# Designing a minibinder against a DUF4920 protein

The target was a DUF4920 domain-containing protein from Gemmatimonadota.

Target sequence: MRSALIASMPSLLVAMSCATVGGLRTEPLDRGVARRYSAPFDSVMTVVPAAVVSAGLDLKESQCYGDSLCVVIGTEGMTVGPSGNMGSMARVVVEATGDATIIRVLSRRRMANQVAAKEDYSLEILSQIEARLGLPHL

Starting minibinder: MYEEFKEVLEKEKISQLPEADQRRINEILREQEAAGQPGLAIAKVYFLLKRRAKSGGEGSETAKRILEAIKELFRRPPQ

Computed backbone of the complex, before any changes:
Amino acid sequence: MRSALIASMPSLLVAMSCATVGGLRTEPLDRGVARRYSAPFDSVMTVVPAAVVSAGLDLKESQCYGDSLCVVIGTEGMTVGPSGNMGSMARVVVEATGDATIIRVLSRRRMANQVAAKEDYSLEILSQIEARLGLPHL
Amino acid sequence: MYEEFKEVLEKEKISQLPEADQRRINEILREQEAAGQPGLAIAKVYFLLKRRAKSGGEGSETAKRILEAIKELFRRPPQ
């Protein structure tokens, strides 16, 4: 029995309900791995594109709401052309809070049963952000 | 990072892009600098170049080259 391939056929049905950039964009913004940084919003936003790319994702979209909230989405599979439907996605929410910034990274696989894809880019993205901000060594 | 980003754009000769793209990039840089949002300028220019690169038409190879240089900048270890 080809259960893995048959699971791929249910994955066609899951592909109709698969995580998409649009779906990830509209998920509640308070989801994901959260970190609070003593860094200004502008400083964080300057390094977020580089952090996403350094984690291995292609920058897919960015939407900002004034100077206090931005949502950046990266997708895996940029090297295979425009239909990178396999792989993972990450949403980076950057929110100003007084003189600090909260970042929330939500990772999703495009295909729920995709075993080989890297499942969680959140900690790598956060690590890249922290390194680029030079956040406290103390 | 923003100043290094602008240096990459100059070094990689954005003058080889279609003139409309050159004007749009310069407008983005000007507007976002005035607004104090260099991170947003980086993102907007990146996506303009990505759109041109995907077009397959005039300037698409130039845009791909510039995007690769920008990605290389992004991958440099933080200073």
């Amino acid at each position: 029995m080809r259960s893995a391939l048959i699971a791929s056929m249910p994955s066609l049905l899951v592909a109709m309900s698969c995580a998409t950039v649009g779906g990830l964009r509209t998920e509640p913004l308070d989801r994901g791995v959260a970190r609070r940084y003593s860094a200004p919003f502008d400083s964080v936003m300057t390094v977020v594109p580089a952090a996403v790319v350094s984690a291995g994702l292609d920058l897919k979209e960015s939407q900002c709401y004034g100077d206090s909230l931005c949502v950046v989405i990266g997708t895996e599979g940029m090297t295979v052309g425009p239909s990178g439907n396999m792989g993972s996605m990450a949403r980076v929410v950057v929110e100003a809070t007084g003189d600090a910034t909260i970042i929330r990274v939500l990772s999703r696989r495009r295909m729920a049963n995709q075993v080989a894809a890297k499942e969680d880019y959140s900690l790598e993205i956060l690590s890249q952000i922290e390194a680029r901000l030079g956040l406290p060594h103390l | 990072m923003y100043e290094e980003f602008k240096e990459v754009l100059e070094k990689e000769k954005i003058s080889q892009l279609p003139e409309a793209d050159q004007r749009r990039i310069n407008e983005i840089l000007r507007e976002q600098e005035a607004a104090g949002q260099p991170g947003l300028a980086i993102a907007k220019v990146y996506f303009l170049l990505k759109r041109r690169a995907k077009s397959g038409g005039e300037g698409s190879e130039t845009a791909k080259r510039i995007l690769e240089a920008i990605k290389e900048l992004f991958r440099r270890p933080p200073q």

All structures and outcomes here were computed, and none was measured experimentally.

## The flanks of the interface

The first variant put arginine in place of the binder's Lys54, tyrosine in place of Phe74 and glutamine in place of Arg76. Lys54 had sat near the target's like-charged Lys60, Phe74 against its Pro49, Ala50 and Val53, and Arg76 had made a backbone hydrogen bond with its Arg132. Predicted binding was far worse than for the starting baseline. No reliable complex emerged, leaving the cause unclear.

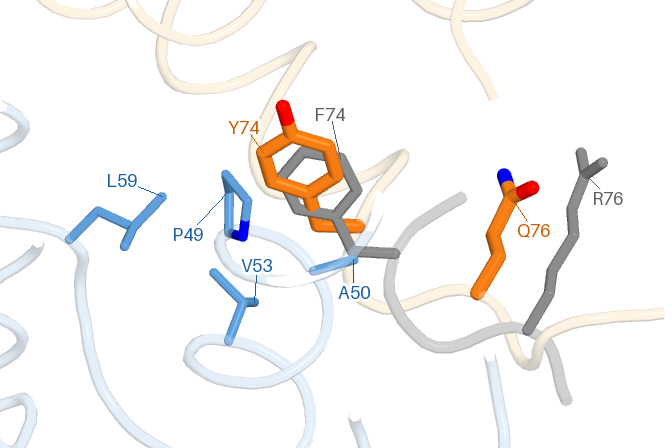
Tyr74 and Gln76 with the target's Pro49, Ala50, Val53 and Leu59, showing old side chains in gray, new ones in orange and target residues in blue. These views use one predicted model apiece and draw its polar contacts as dashes; a bond that most other predictions lack is treated as absent in the text.

Next came arginine in place of Ala35, alanine in place of Gln37 and histidine in place of Pro38. Ala35 had no lasting contact, Gln37 grazed the target's Asp42, Gly66 and Asp67, and Pro38 grazed its Thr46. The substitutions raised predicted affinity greatly and became the baseline. Arg35 formed a salt bridge with the target's Asp67, while His38 and Gly39 gained backbone hydrogen bonds with its Asp42 and Thr46, respectively. Anchoring this acidic edge probably helped, though the credit cannot be divided.

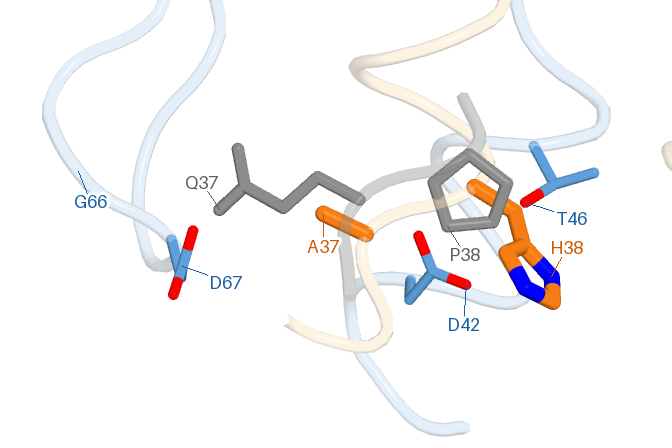
Ala37 and His38 with the target's Asp42, Thr46, Gly66 and Asp67.

## Helix 3 and its surroundings

Leucine in place of Ala43, which brushed the target's Met45 and Ser62, was paired with glutamine in place of Lys44, which had no stable partner. The pair made for a better predicted binder and was carried into the baseline. Leu43 rested against the target's Pro49 and Ser62, while Gln44 stayed unengaged, so fuller packing by leucine seemed the likelier explanation.

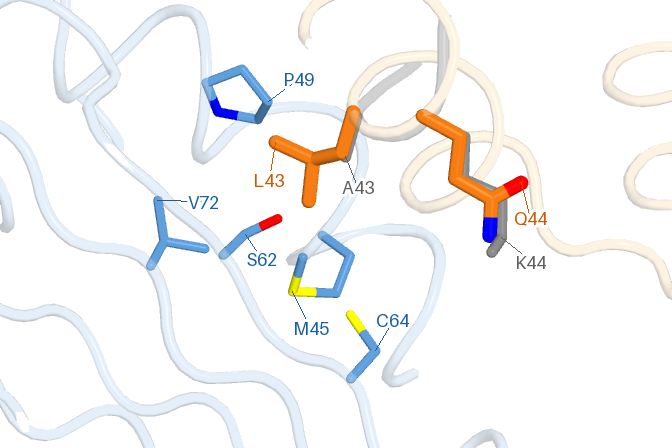
Leu43 and Gln44 with the target's Met45, Pro49, Ser62, Cys64 and Val72.

Another variant had asparagine in place of Gly39, whose backbone bonded to the target's Asp42 and Thr46, and phenylalanine in place of Leu40, which lay against its Cys64. Grafting these onto the baseline sharply loosened the modelled grip. The binder found no dependable placement. Either larger residue might have crowded this close approach.

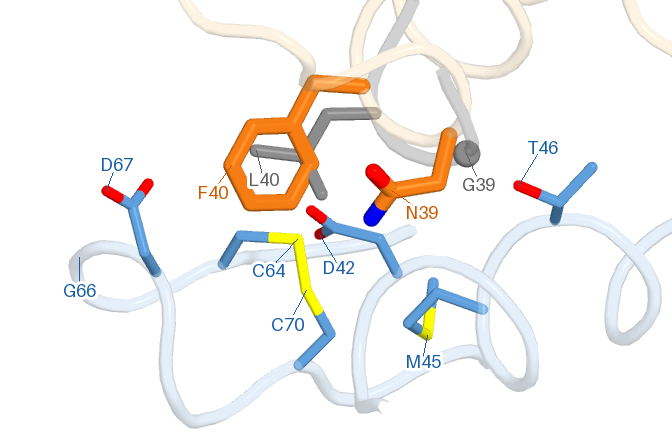
Phe40 and Asn39 with the target's Asp42, Met45, Thr46, Cys64 and Asp67.

Aspartate in place of Gln16 and alanine in place of Ser60 changed a loop position and a helix 4 position, neither in regular contact with the target. The complex was predicted to be about as tight as the baseline's, and neither substitution was kept. The new residues also stayed clear of the target, presumably explaining the indifference.

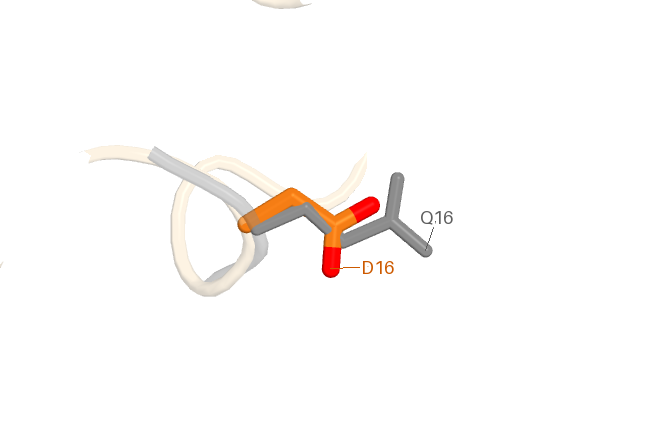
Asp16, with no target residue near enough to draw.

Histidine then went in place of Arg35, tyrosine in place of Ile42 and arginine in place of Leu43. Arg35 had paired with the target's Asp67, and both aliphatic residues had leaned on its Pro49. With these substitutions, expected affinity fell steeply, and no convincing complex formed. Histidine is shorter than arginine and mostly neutral, and the other newcomers may have been too bulky.

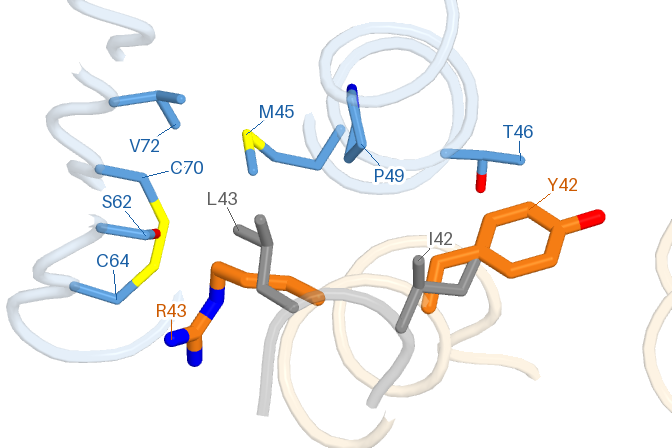
Arg43 and Tyr42 with the target's Met45, Thr46, Pro49 and Ser62.

## Around the target's Pro49 and Cys64

Alanine in place of Leu43, which met the target's Pro49 and Ser62, came with tryptophan in place of Phe74, which covered its Pro49, Ala50 and Val53. Predicted binding was on par with the baseline, which stayed. Ala43 made only glancing contact. Trp74 covered the same patch and reached the target's Leu59, though it lost a backbone hydrogen bond with Ser54. The larger ring may have offset the smaller residue at 43.

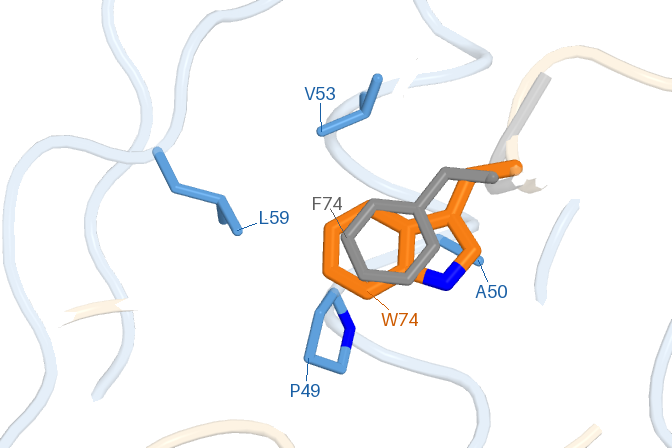
Trp74 with the target's Pro49, Ala50, Val53 and Leu59.

The next variant placed lysine at Gly36, glutamate at Phe74 and glutamine at Pro78. Gly36 had skimmed the target's Asp42, Phe74 had filled the patch around its Val53, and Pro78 had rested on its Ala131 and Arg132. Computed affinity dropped far below baseline, with no trustworthy binding arrangement. Burying a carboxylate against nonpolar residues was a plausible cost, though it was not tested alone.

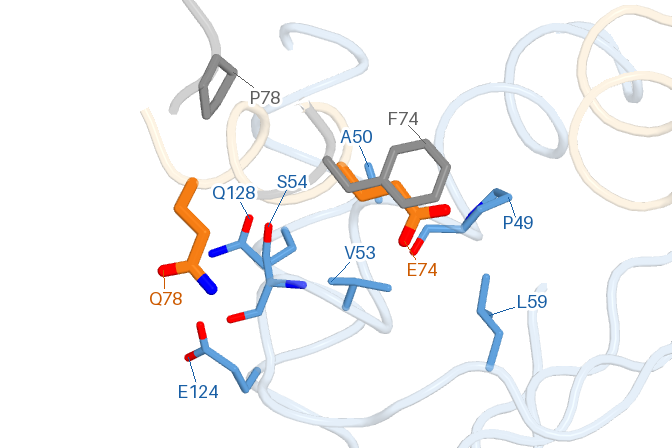
Glu74 and Gln78, laid onto the earlier design's pose, with the target's Pro49, Val53, Glu124 and Gln128.

Phenylalanine in place of Leu40, beside the target's Cys64, returned with aspartate in place of Leu43, beside its Pro49 and Ser62. The result was an essentially unchanged predicted binder and was not adopted. Phe40 spread across the target's Phe41, Cys64, Asp67 and Cys70. Asp43 met its Met45 and hydrogen-bonded to its Ser62, while the binder's Ile42 lost contact with Pro49. Since Phe40 could be accommodated, Asn39 became the stronger suspect in their earlier pairing.

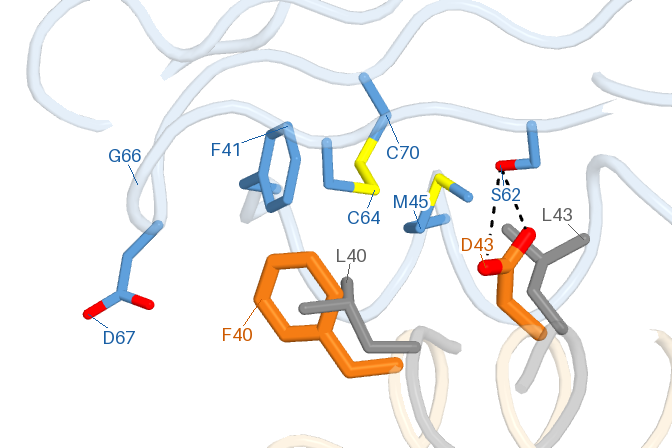
Phe40 and Asp43 with the target's Phe41, Met45, Ser62, Cys64 and Cys70.

## The target's strand from Asp58 to Ser62

Leucine in place of Tyr46 and serine in place of Phe47 replaced rings that lay on the target's Leu59 and, for Phe47, on through Ser62. Glutamate also took the place of Pro78, next to the target's Ala131 and Arg132. Together they loosened the predicted grip severely. Leu46 only skimmed the target and Ser47 had no lasting contact. Glu78 gained a salt bridge with Arg132, apparently too little to repay the lost aromatic packing.

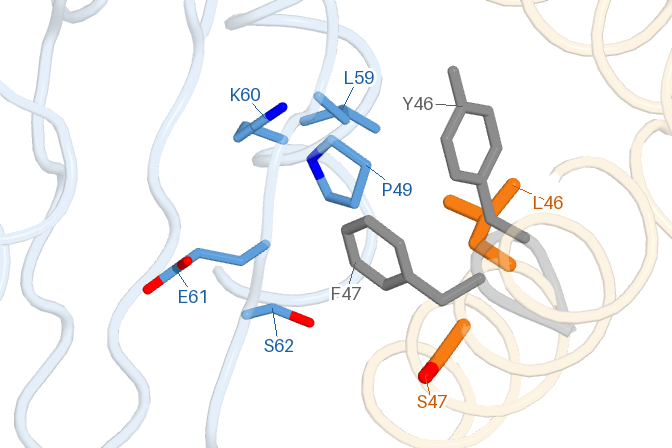
Ser47 and Leu46 with the target's Pro49 and Leu59 through Ser62.

Leucine next stood in for both Phe47, on the strand, and Phe74, on the Val53 patch. Valine went in place of Lys71, which formed a salt bridge with the target's Asp58. The modelled complex was looser than the baseline's. Leu47 held only the target's Lys60 and Glu61, and the salt bridge vanished. Leu74 kept its patch, but backbone bonds with the target's Arg132 and Asp42 were lost, so the cost was probably spread out.

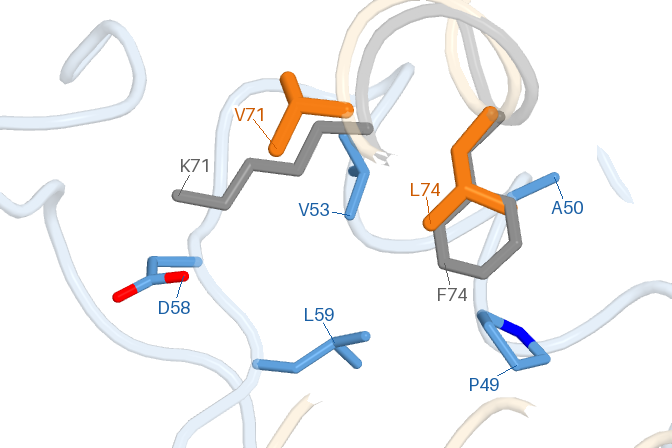
Leu74 and Val71 with the target's Pro49, Ala50, Val53, Asp58 and Leu59.

## Polar contacts and nearby packing

Asparagine in place of Arg35, alanine in place of Gly39 and histidine in place of Arg76 altered residues bonded to the target's Asp67, its Asp42 and Thr46, and its Arg132, respectively. Expected affinity decreased sharply. Asn35 lost the salt bridge and His76 only brushed Arg132. Ala39 touched the target's Met45, but the backbone bonds from binder positions 38 and 39 disappeared, suggesting that even a methyl group disturbed the fit.

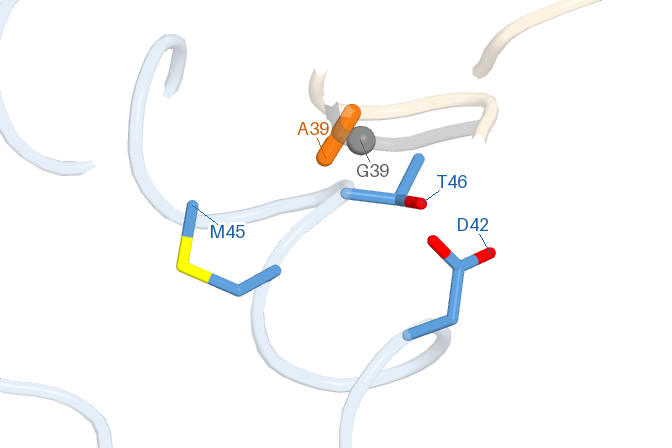
Ala39 with the target's Asp42, Met45 and Thr46.

Leucine in place of Phe47, on the strand, was tried again with alanine in place of Lys71, the partner of the target's Asp58. Leucine also replaced Arg75, which grazed the target's Val53, Ser54 and Arg132. Predicted binding was worse than the baseline's. Leu75 settled against Val53 and Ser54, but Leu47 met only Leu59 and Glu61, and Ala71 made no contact. Again, a smaller strand footprint and a lost salt bridge were the likely costs.

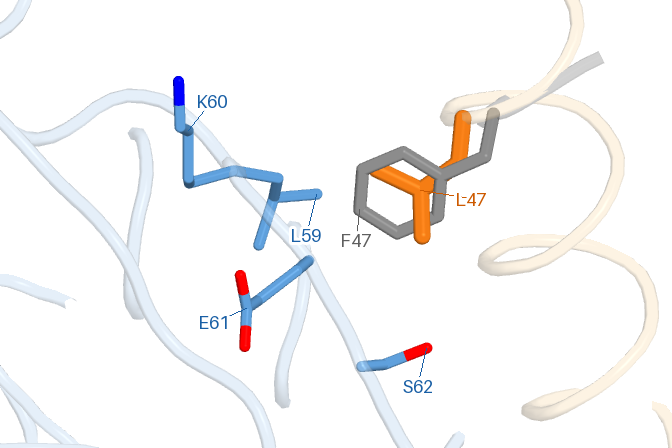
Leu47 with the target's Leu59, Lys60, Glu61 and Ser62.

Within helix 3, proline went in place of Gly39, isoleucine in place of Leu43 and phenylalanine in place of Tyr46. The originals had met the target's Asp42 and Thr46, its Pro49 and Ser62, and its Leu59, respectively. The substitutions lowered predicted affinity drastically, and no credible complex emerged. Proline, which adds bulk and lacks a backbone NH, was the most obvious suspect.

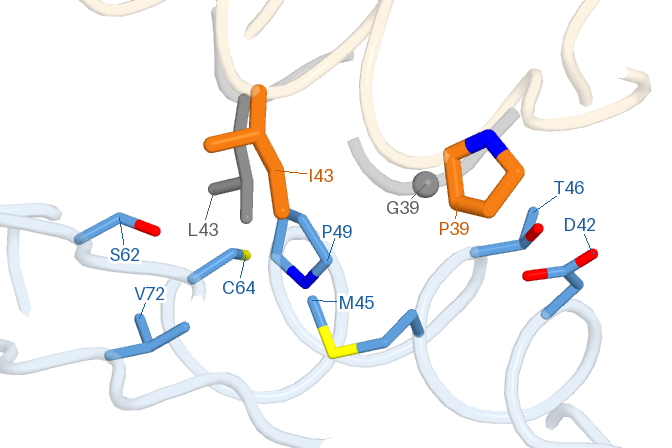
Pro39 and Ile43 with the target's Asp42, Thr46, Pro49 and Ser62.

Glycine in place of Met1, which lay on the target's Thr46, was combined with valine in place of Leu43 and leucine in place of Phe74, both neighbors of its Pro49. This made for a much worse predicted binder. Gly1 lost contact, Val43 only grazed the surface, and Leu74 kept its patch without the backbone bond to the target's Arg132. Shrinking these side chains together probably thinned the packing too much.

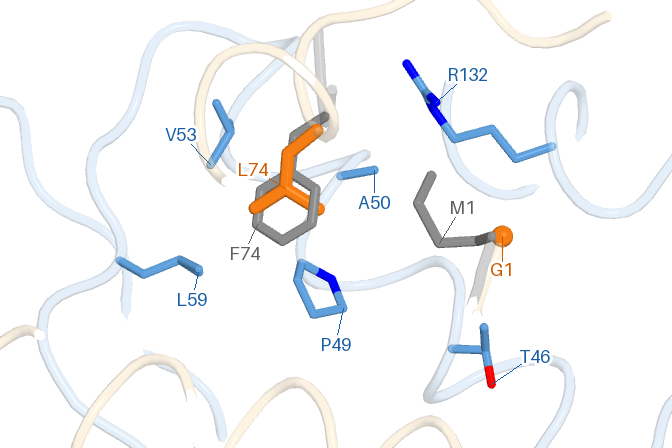
Leu74 and Gly1 with the target's Thr46, Pro49, Ala50, Val53 and Arg132.

Tyrosine in place of Ala37, which skimmed the target's Asp42, came with glutamate in place of Lys50 and glycine in place of Arg76. Lys50 had hydrogen-bonded to the backbone of the target's Leu59, and Arg76 had bonded with its Arg132. The modelled grip loosened. Tyr37 gained a hydrogen bond with the target's Asp67, but both older bonds were lost. Glutamate cannot donate a hydrogen bond as lysine does, and the target's nearby Asp58 may have repelled it.

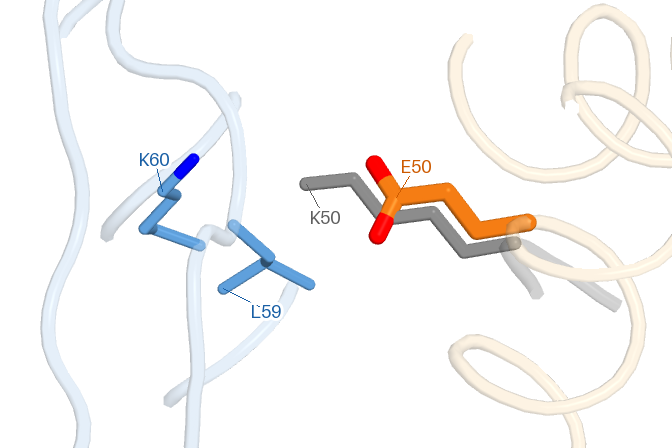
Glu50 with the target's Leu59 and Lys60.

## What this target wants

The best design carried Arg35, Ala37, His38, Leu43 and Gln44. It had a confidently modelled interface and far better predicted binding than the start.

Final sequence: MYEEFKEVLEKEKISQLPEADQRRINEILREQEARGAHGLAILQVYFLLKRRAKSGGEGSETAKRILEAIKELFRRPPQ

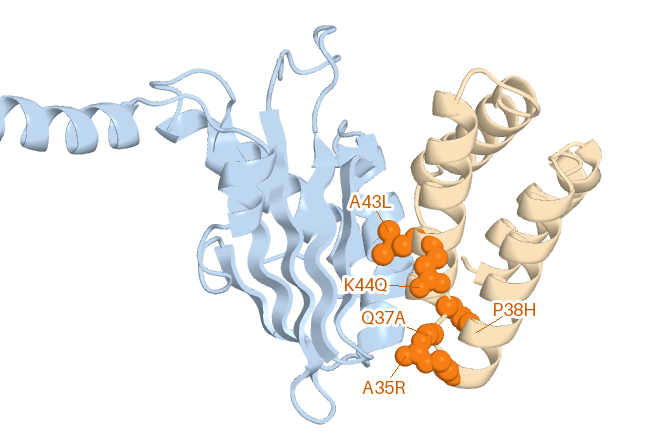
The whole final complex, with the target pale blue, the binder pale orange and side chains differing from the start as orange spheres.

Most substitutions came in groups, so these preferences are inferences. The predictions favor aromatic binder residues at 46 and 47, along the target's Leu59 to Ser62, and phenylalanine or perhaps tryptophan at 74, over its Pro49, Ala50 and Val53. They favor positive side chains near the target's aspartates: Arg35 for Asp67, and Lys71 and Lys50 around Asp58. Glycine at 39 appears to let the binder's backbone approach the target's Asp42 and Thr46.

Binder positions 40 and 43 look more flexible. Leucine suited both, while Phe40 with Asp43 broke even. Met1, Ile42, Arg76 and Pro78 supplied further contacts that seem worth keeping.

The predictions argue against any side chain at 39, smaller residues at 47, leucine, tyrosine or glutamate at 74, and giving up the positive charges. A new contact at the rim did not make up for such changes.